Mutating a nanobody against a Methanosarcina PKD domain-containing protein

The target was a PKD domain-containing protein from Methanosarcina, or possibly one domain of it: MSQYLKNEIAKPVAAFSAYFTSGKAPLTVVFTDKSAGLPEKWKWSFGDGITSREQNPKHQYSQEGNYKITLTVTNVAGSSTVTKTNYIKVTTNTKPSIYSESKINP

The starting binder was a nanobody (VHH): EVQLVESGGGLVQPGGSLRLSCAASGFDFFGVDQHWVRQAPGKGLEWIGRIFPHLSFVYAPSLKSLVTISRDNSKNTLYLQMNSLRAEDTATYYCVRQILNLNSKAIWHWGQGTTVTVSS

Predicted structure:
Amino acid sequence: MSQYLKNEIAKPVAAFSAYFTSGKAPLTVVFTDKSAGLPEKWKWSFGDGITSREQNPKHQYSQEGNYKITLTVTNVAGSSTVTKTNYIKVTTNTKPSIYSESKINP
Amino acid sequence: EVQLVESGGGLVQPGGSLRLSCAASGFDFFGVDQHWVRQAPGKGLEWIGRIFPHLSFVYAPSLKSLVTISRDNSKNTLYLQMNSLRAEDTATYYCVRQILNLNSKAIWHWGQGTTVTVSS
């Protein structure tokens, strides 16, 4: 069975999307695997040092920033990786710089 | 018992159209990732496309303009519509469903396949 599929199957092609790609901290993002082919394993990097092996992970961002998301999918024929830079944007309610700009200067 | 049975294959002229069916039993089609895959004689497996539980689709770029996947949940049946068929589309066509069991590792369940021959 596995030897049959190994010789006859192409490696997958990684792809994903997310529900809500921007918002205020804490921001929970649901990532959805959209990969082509027949992946057997998933590996996510959320850009904040955290990873996951779930197919469709949920991840919470506690700090503001622009995060790079990487998905690698693997089957018996090989692996494929996709990266989306600046894909998740997390902000805060009020920034010190905004407060400084709105202050009345002497 | 879980079964996937493809049908609708046969002989078709170049430029013609064909709709393949994949009838499923023993499991609920709702929430299941499903795929069409084909294997031409003497060649490896070629992935055609995927339907997600929320009814979105991804297709192989080379086939995107030629194929359409749909699903009728009331009939527990997946479809593959193929248009503008060419001799190179001659293959056995399989429906495949994704099974997730342990450690987020997919296990694939394959149907028996249905053969399409495109010839003058």

Residues are numbered sequentially along each chain, not by an antibody scheme. Every structure and binding outcome described here was computed rather than measured.

The site centred on the target's stretch from Asp33 to Trp42, together with Arg53, Gln55 and residues near its N-terminus. The nanobody's CDR2 faced the target's Asp33 to Ser35, its framework covered Leu5, Ile9 and Ala36 to Leu38, and its CDR3 ran along Leu38 to Trp42. CDR1 reached the target's Leu38 and Gln55. Each design added one mutation to the template, meaning the best design so far, and was compared with it.

With Lys105→Ser in CDR3, binding was predicted to be comparable, so the template stayed. The lysine had rested against the target's Lys41, and serine did the same. Neither the long side chain nor its positive charge appeared necessary.

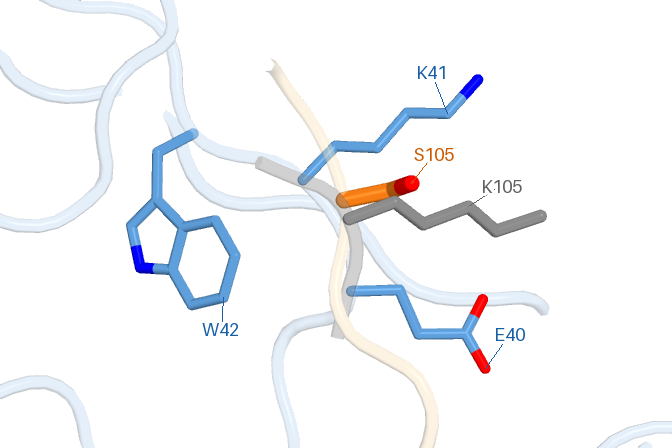
Lys105→Ser, with the old side chain in gray, the new one in orange and the target's Glu40, Lys41 and Trp42 in blue. Only one of the repeated predictions is pictured each time, with dashes for its possible hydrogen bonds; only those that persist from model to model count as bonds in the text.

Asp33→Thr in the binder's CDR1 seemed not to matter for predicted binding and was not kept. Aspartate had hydrogen-bonded to the target's Gln55, whereas threonine found no steady partner. The binder's Phe52 also lost contact with the target's Lys34, and its Trp108 lost a hydrogen bond to the target's Pro39 backbone. The contacts did not explain why these losses were tolerated.

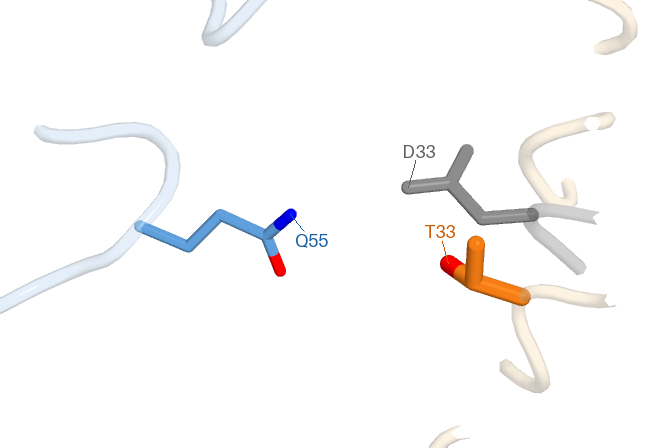
Asp33→Thr in the binder, shown with the target's Gln55.

Incorporating Ser104→Gly in CDR3 was not expected to alter affinity, and serine was retained. It had lain against the target's Arg53, while glycine only grazed that residue and Glu40 to Trp42. The serine contact probably contributed little.

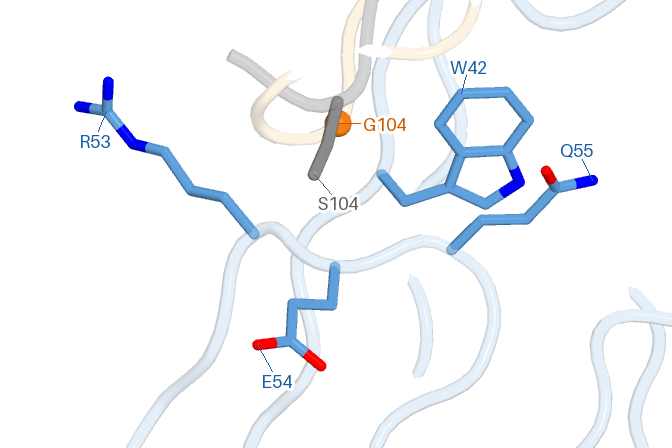
Ser104→Gly with the target's Trp42, Arg53, Glu54 and Gln55.

The Trp108→Ile variant in CDR3 looked like a worse binder than the template in the prediction and was dropped. Tryptophan had covered the target's Leu38 and Pro39 and donated a hydrogen bond to the Pro39 backbone. The variant could not be placed reliably on the target. Isoleucine has neither a flat ring nor a side-chain donor, so hydrophobicity alone was apparently insufficient.

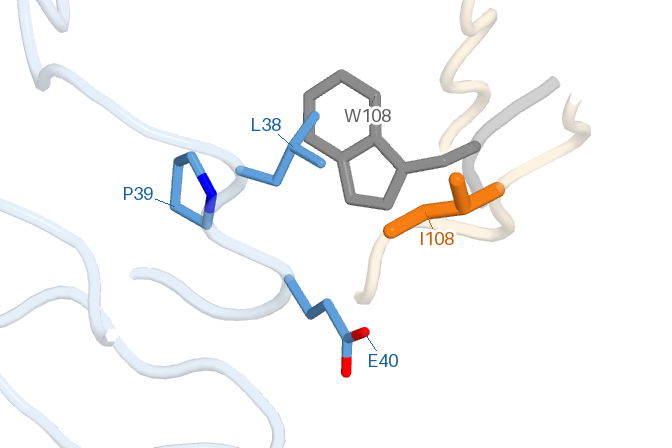
Trp108→Ile with the target's Leu38, Pro39 and Glu40.

Modelling Gln98→Asn in CDR3 suggested unchanged binding, and the template stood. Glutamine had hydrogen-bonded to the target's Gln55, but asparagine, one methylene shorter, only brushed Gln55 and Trp42. The hydrogen bond from the binder's Trp108 to the target's Pro39 also disappeared. Neither bond seemed essential.

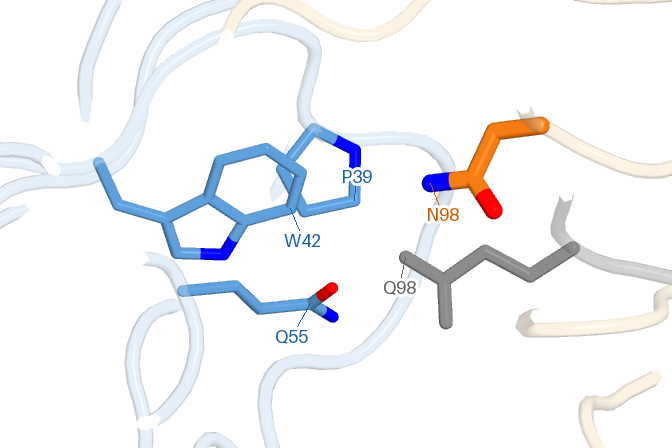
Gln98→Asn with the target's Pro39, Trp42 and Gln55.

For predicted binding, Ala106→Leu in CDR3 was severely detrimental, and it was rejected. Alanine had nestled against the target's Glu40 and Trp42, with a backbone-to-backbone hydrogen bond to Glu40. With leucine, no dependable binding arrangement emerged. Backbone pairing holds two chains close together, which probably left too little room for a bulky, branched side chain.

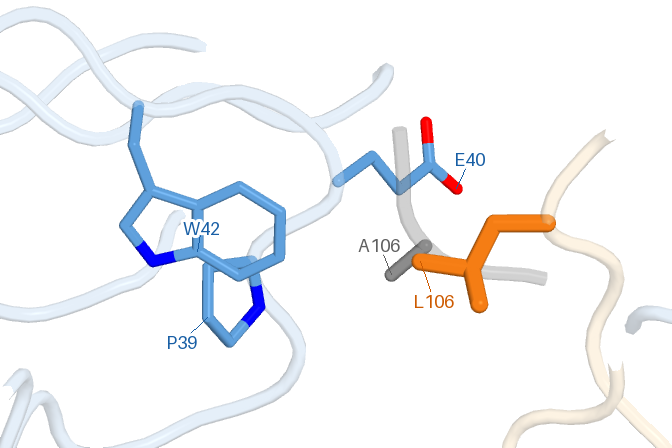
Ala106→Leu with the target's Pro39, Glu40 and Trp42.

When Arg50→Tyr was made in CDR2, binding was predicted to be far poorer, so arginine stayed. It had formed a salt bridge with the target's Asp33 and a hydrogen bond to the Ser35 backbone. The variant's position on the target was uncertain. Tyrosine can donate a hydrogen bond but offers no positive charge to a carboxylate, a likely reason for the loss.

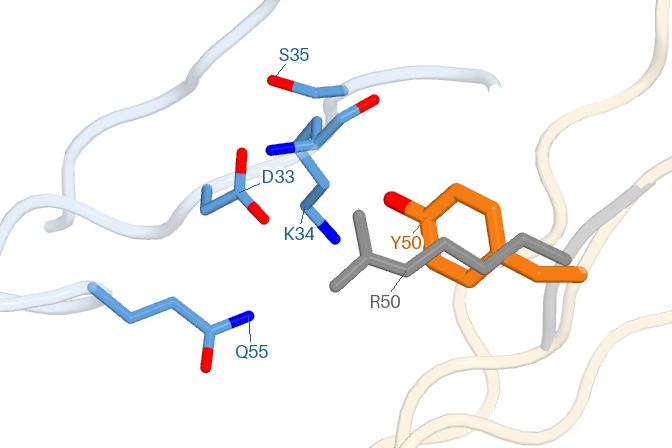
Arg50→Tyr, overlaid on the template's pose, with the target's Asp33, Lys34, Ser35 and Gln55.

Asp33→Leu in the binder's CDR1 seemed to hurt predicted binding and was set aside. Where aspartate had hydrogen-bonded to the target's Gln55, leucine gave no trustworthy model of the complex. Since threonine had lost that bond without penalty, the trouble more plausibly lay in putting a larger, nonpolar group in polar surroundings.

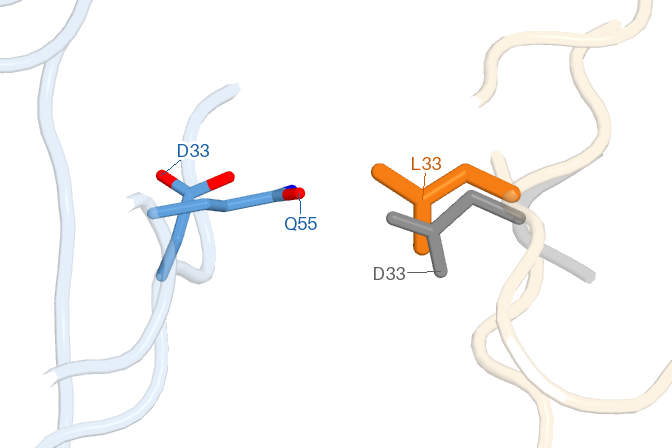
Asp33→Leu in the binder, overlaid on the template's pose, with the target's own Asp33 and Gln55.

Introducing Gln98→Phe in CDR3 was expected to reduce affinity, and it was not adopted. It removed the amide that had bonded to the target's Gln55, and the new contacts could not be assigned with confidence. Given that asparagine had been tolerated, this position seemed to accept a modest polar side chain more readily than a large aromatic one.

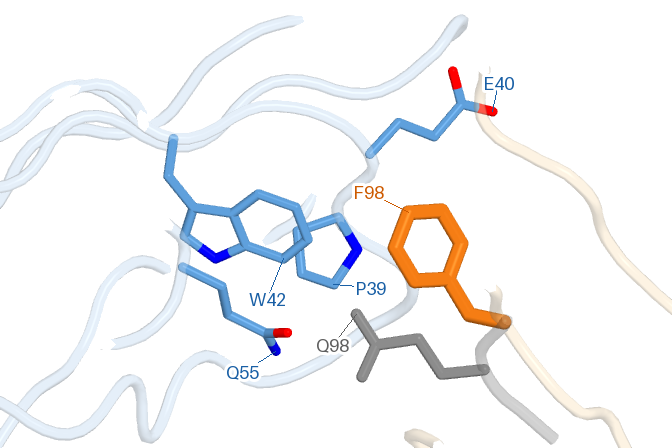
Gln98→Phe with the target's Pro39, Glu40, Trp42 and Gln55.

The Arg50→Met variant in CDR2 was modelled as a much worse binder than the template and was discarded. It had no reliable placement on the target. Methionine is long and flexible like arginine, but cannot reproduce the salt bridge to the target's Asp33 or the hydrogen bond to Ser35. Two quite different neutral replacements had now fared badly, pointing to the charged guanidinium group as the important feature.

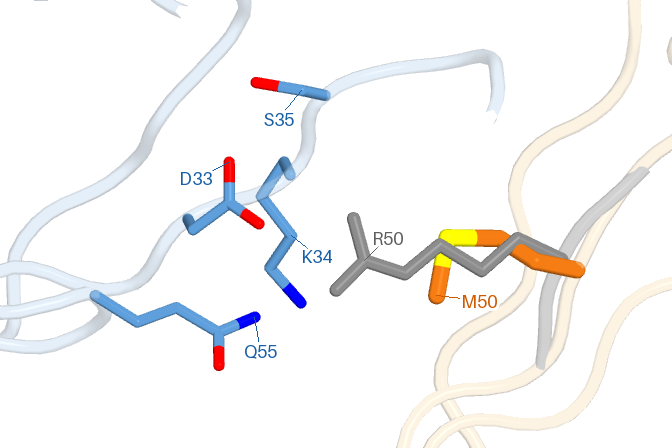
Arg50→Met, overlaid on the template's pose, with the target's Asp33, Lys34, Ser35 and Gln55.

The calculation for Ala106→Lys in CDR3 suggested poorer binding, so alanine remained. A positive charge might seem attractive beside the target's Glu40, yet alanine's close fit against Glu40 and Trp42 gave way to a poorly defined complex. The penalty was smaller than with leucine, but size again seemed to be the obstacle.

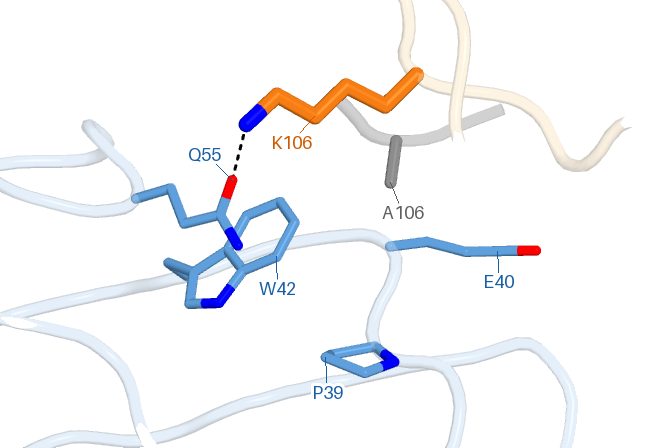
Ala106→Lys with the target's Pro39, Glu40, Trp42 and Gln55.

For computed binding, Asn101→Ile in CDR3 was beneficial, and this design became the template. Neither residue made steady contact with the target. Elsewhere, however, the binder's Asn103 gained a backbone-to-backbone hydrogen bond with the target's Gln55, and framework residues Leu45 and Trp110 met the target's Tyr4. The effect was presumably indirect: β-branched isoleucine prefers extended backbone conformations and may have favored a loop shape that fitted the site.

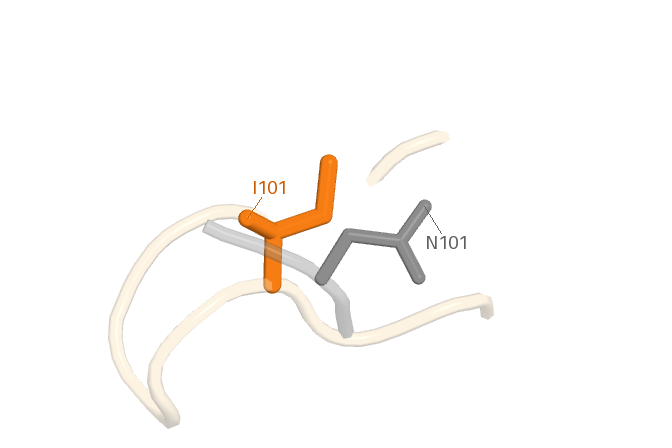
Asn101→Ile, with no target residue near enough to be drawn.

With Phe52→Asp in CDR2, binding was predicted to be poorer than the new template's, and phenylalanine was retained. Its ring had leaned on the target's Lys34, whereas aspartate scarcely reached Lys34 or Thr32. The binder's Trp47 and Arg50 gained hydrogen bonds to the target's backbone at Gly37 and Asp33, respectively, and Arg50 met Lys34. However, the binder's Asn103 lost its bond to the target's Gln55, and Leu45 parted from the target's Tyr4. A nonpolar surface against the lysine apparently served better than an opposite charge.

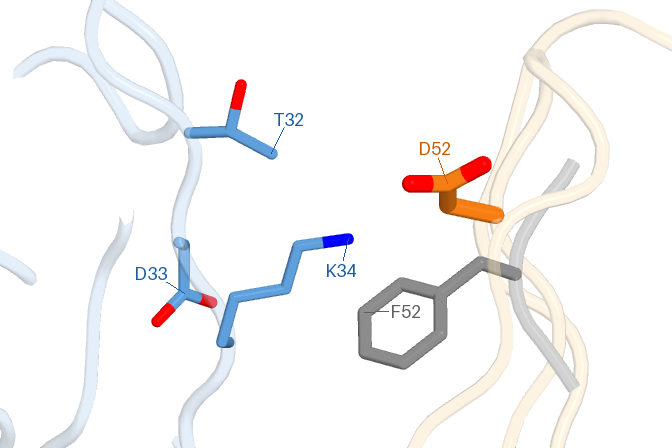
Phe52→Asp with the target's Thr32, Asp33 and Lys34.

Trp108→Tyr in CDR3 seemed to help predicted binding, and it joined Ile101 in the template. Like tryptophan, tyrosine lay against the target's Leu38 and Pro39 and hydrogen-bonded to the Pro39 backbone. It preserved the ring and donor that isoleucine had lacked. The smaller ring may have fitted more comfortably, but the contacts did not explain the gain, as the only change was a lost bond between the binder's Gln98 and the target's Gln55.

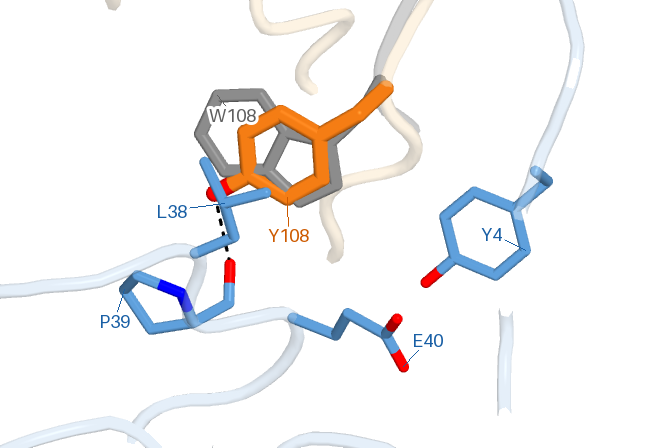
Trp108→Tyr with the target's Tyr4, Leu38, Pro39 and Glu40.

Incorporating Leu102→Glu in CDR3 left the expected affinity about the same, and it was not carried forward. Neither side chain engaged the target steadily, which probably explained the tolerance for so different a residue. A hydrogen bond between the binder's framework Gln39 and the target's Glu8 was lost without evident cost.

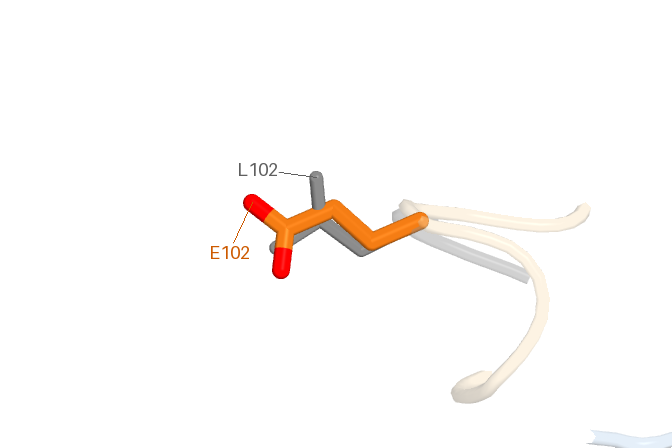
Leu102→Glu, with no target residue close enough to appear.

The Ala106→Gly variant in CDR3 looked like a worse binder than the template when modelled, and was rejected. Glycine kept the backbone hydrogen bond with the target's Glu40 but lost the packing against Glu40 and Trp42. The binder's Gln98 regained its bond to the target's Gln55, which did not compensate. Alanine's methyl group therefore seemed to fill useful space.

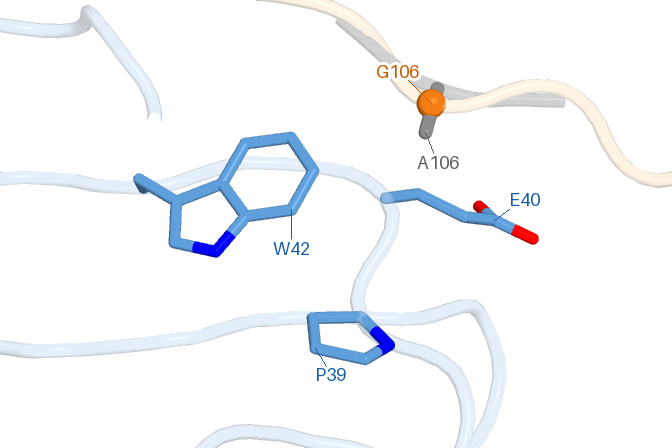
Ala106→Gly with the target's Pro39, Glu40 and Trp42.

Modelling Ala106→Arg suggested poorer binding, and the template was unchanged. Arginine kept the backbone bond to the target's Glu40 and the contact with Trp42, and added a hydrogen bond to Gln55, but no longer packed against Glu40. The binder's Gln98 and Lys105 regained contacts with the target's Gln55 and Lys41. Against that, the binder's Leu100 came away from the target's Trp42 and Gln55, its Asn103 lost the backbone bond to Gln55, and the negatively charged Asp33 residues of the two chains drew close. Accommodating the long side chain apparently disturbed the surrounding interface.

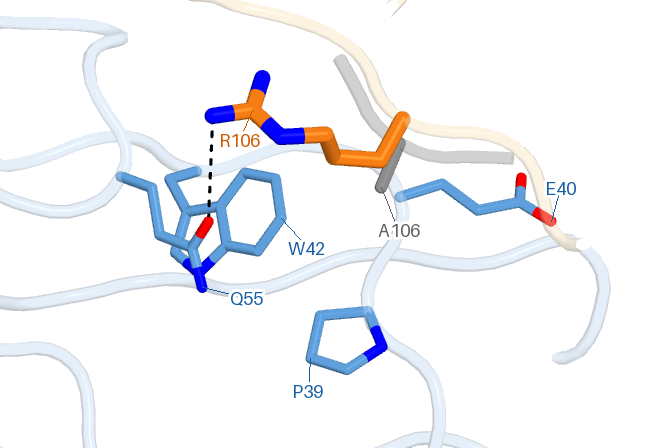
Ala106→Arg with the target's Pro39, Glu40, Trp42 and Gln55.

For predicted binding, Ser56→Tyr in CDR2 was neutral, and it was not kept. In this template serine only skimmed the target's Lys34. Tyrosine settled against that lysine, and the binder's Asn103 gained contact with the target's Glu54. Added contact here evidently did not guarantee an improvement.

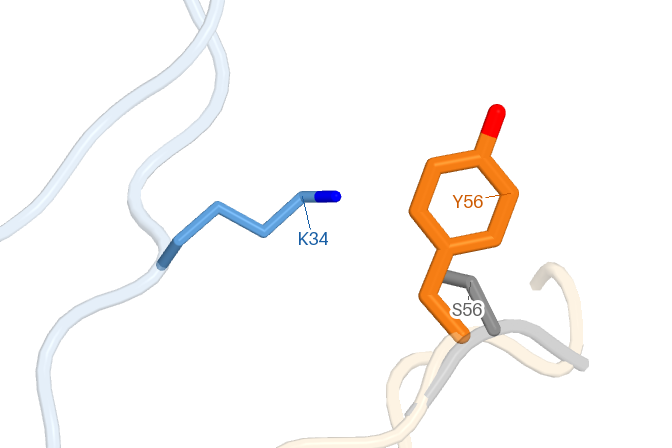
Ser56→Tyr with the target's Lys34.

The best design overall carried Asn101→Ile and Trp108→Tyr. It was predicted to bind far better than the starting nanobody, although confidence in its modelled interface was only moderate.

Its sequence was: EVQLVESGGGLVQPGGSLRLSCAASGFDFFGVDQHWVRQAPGKGLEWIGRIFPHLSFVYAPSLKSLVTISRDNSKNTLYLQMNSLRAEDTATYYCVRQILILNSKAIYHWGQGTTVTVSS

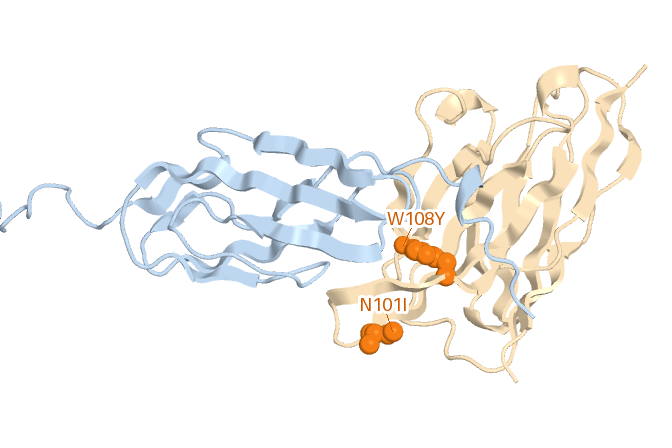
The final complex, with the target in pale blue, the binder in pale orange and the mutated side chains Ile101 and Tyr108 as orange spheres.

Taken together, the predictions favored a binder built around positions 50, 106 and 108. They favored arginine at 50, pairing with the target's Asp33 and nearby backbone, and alanine at 106, fitting against the target's Glu40 and Trp42. Position 108 did best with an aromatic ring bearing a hydrogen-bond donor, preferably tyrosine, against the target's Leu38 and Pro39. Phenylalanine at 52 supported this core beside the target's Asp33 and Lys34, while isoleucine at 101 seemed to help indirectly. The framework's Leu45, Trp47 and Trp110 covered largely nonpolar target surface but were never varied.

The predictions argued against neutral replacements at binder position 50, anything larger or smaller than alanine at 106, an aliphatic residue at 108, aspartate at 52, and bulky nonpolar side chains at 33 or 98, where modest polar ones sufficed. Binder positions 56, 102, 104 and 105 each tolerated the one mutation tried, with no predicted gain.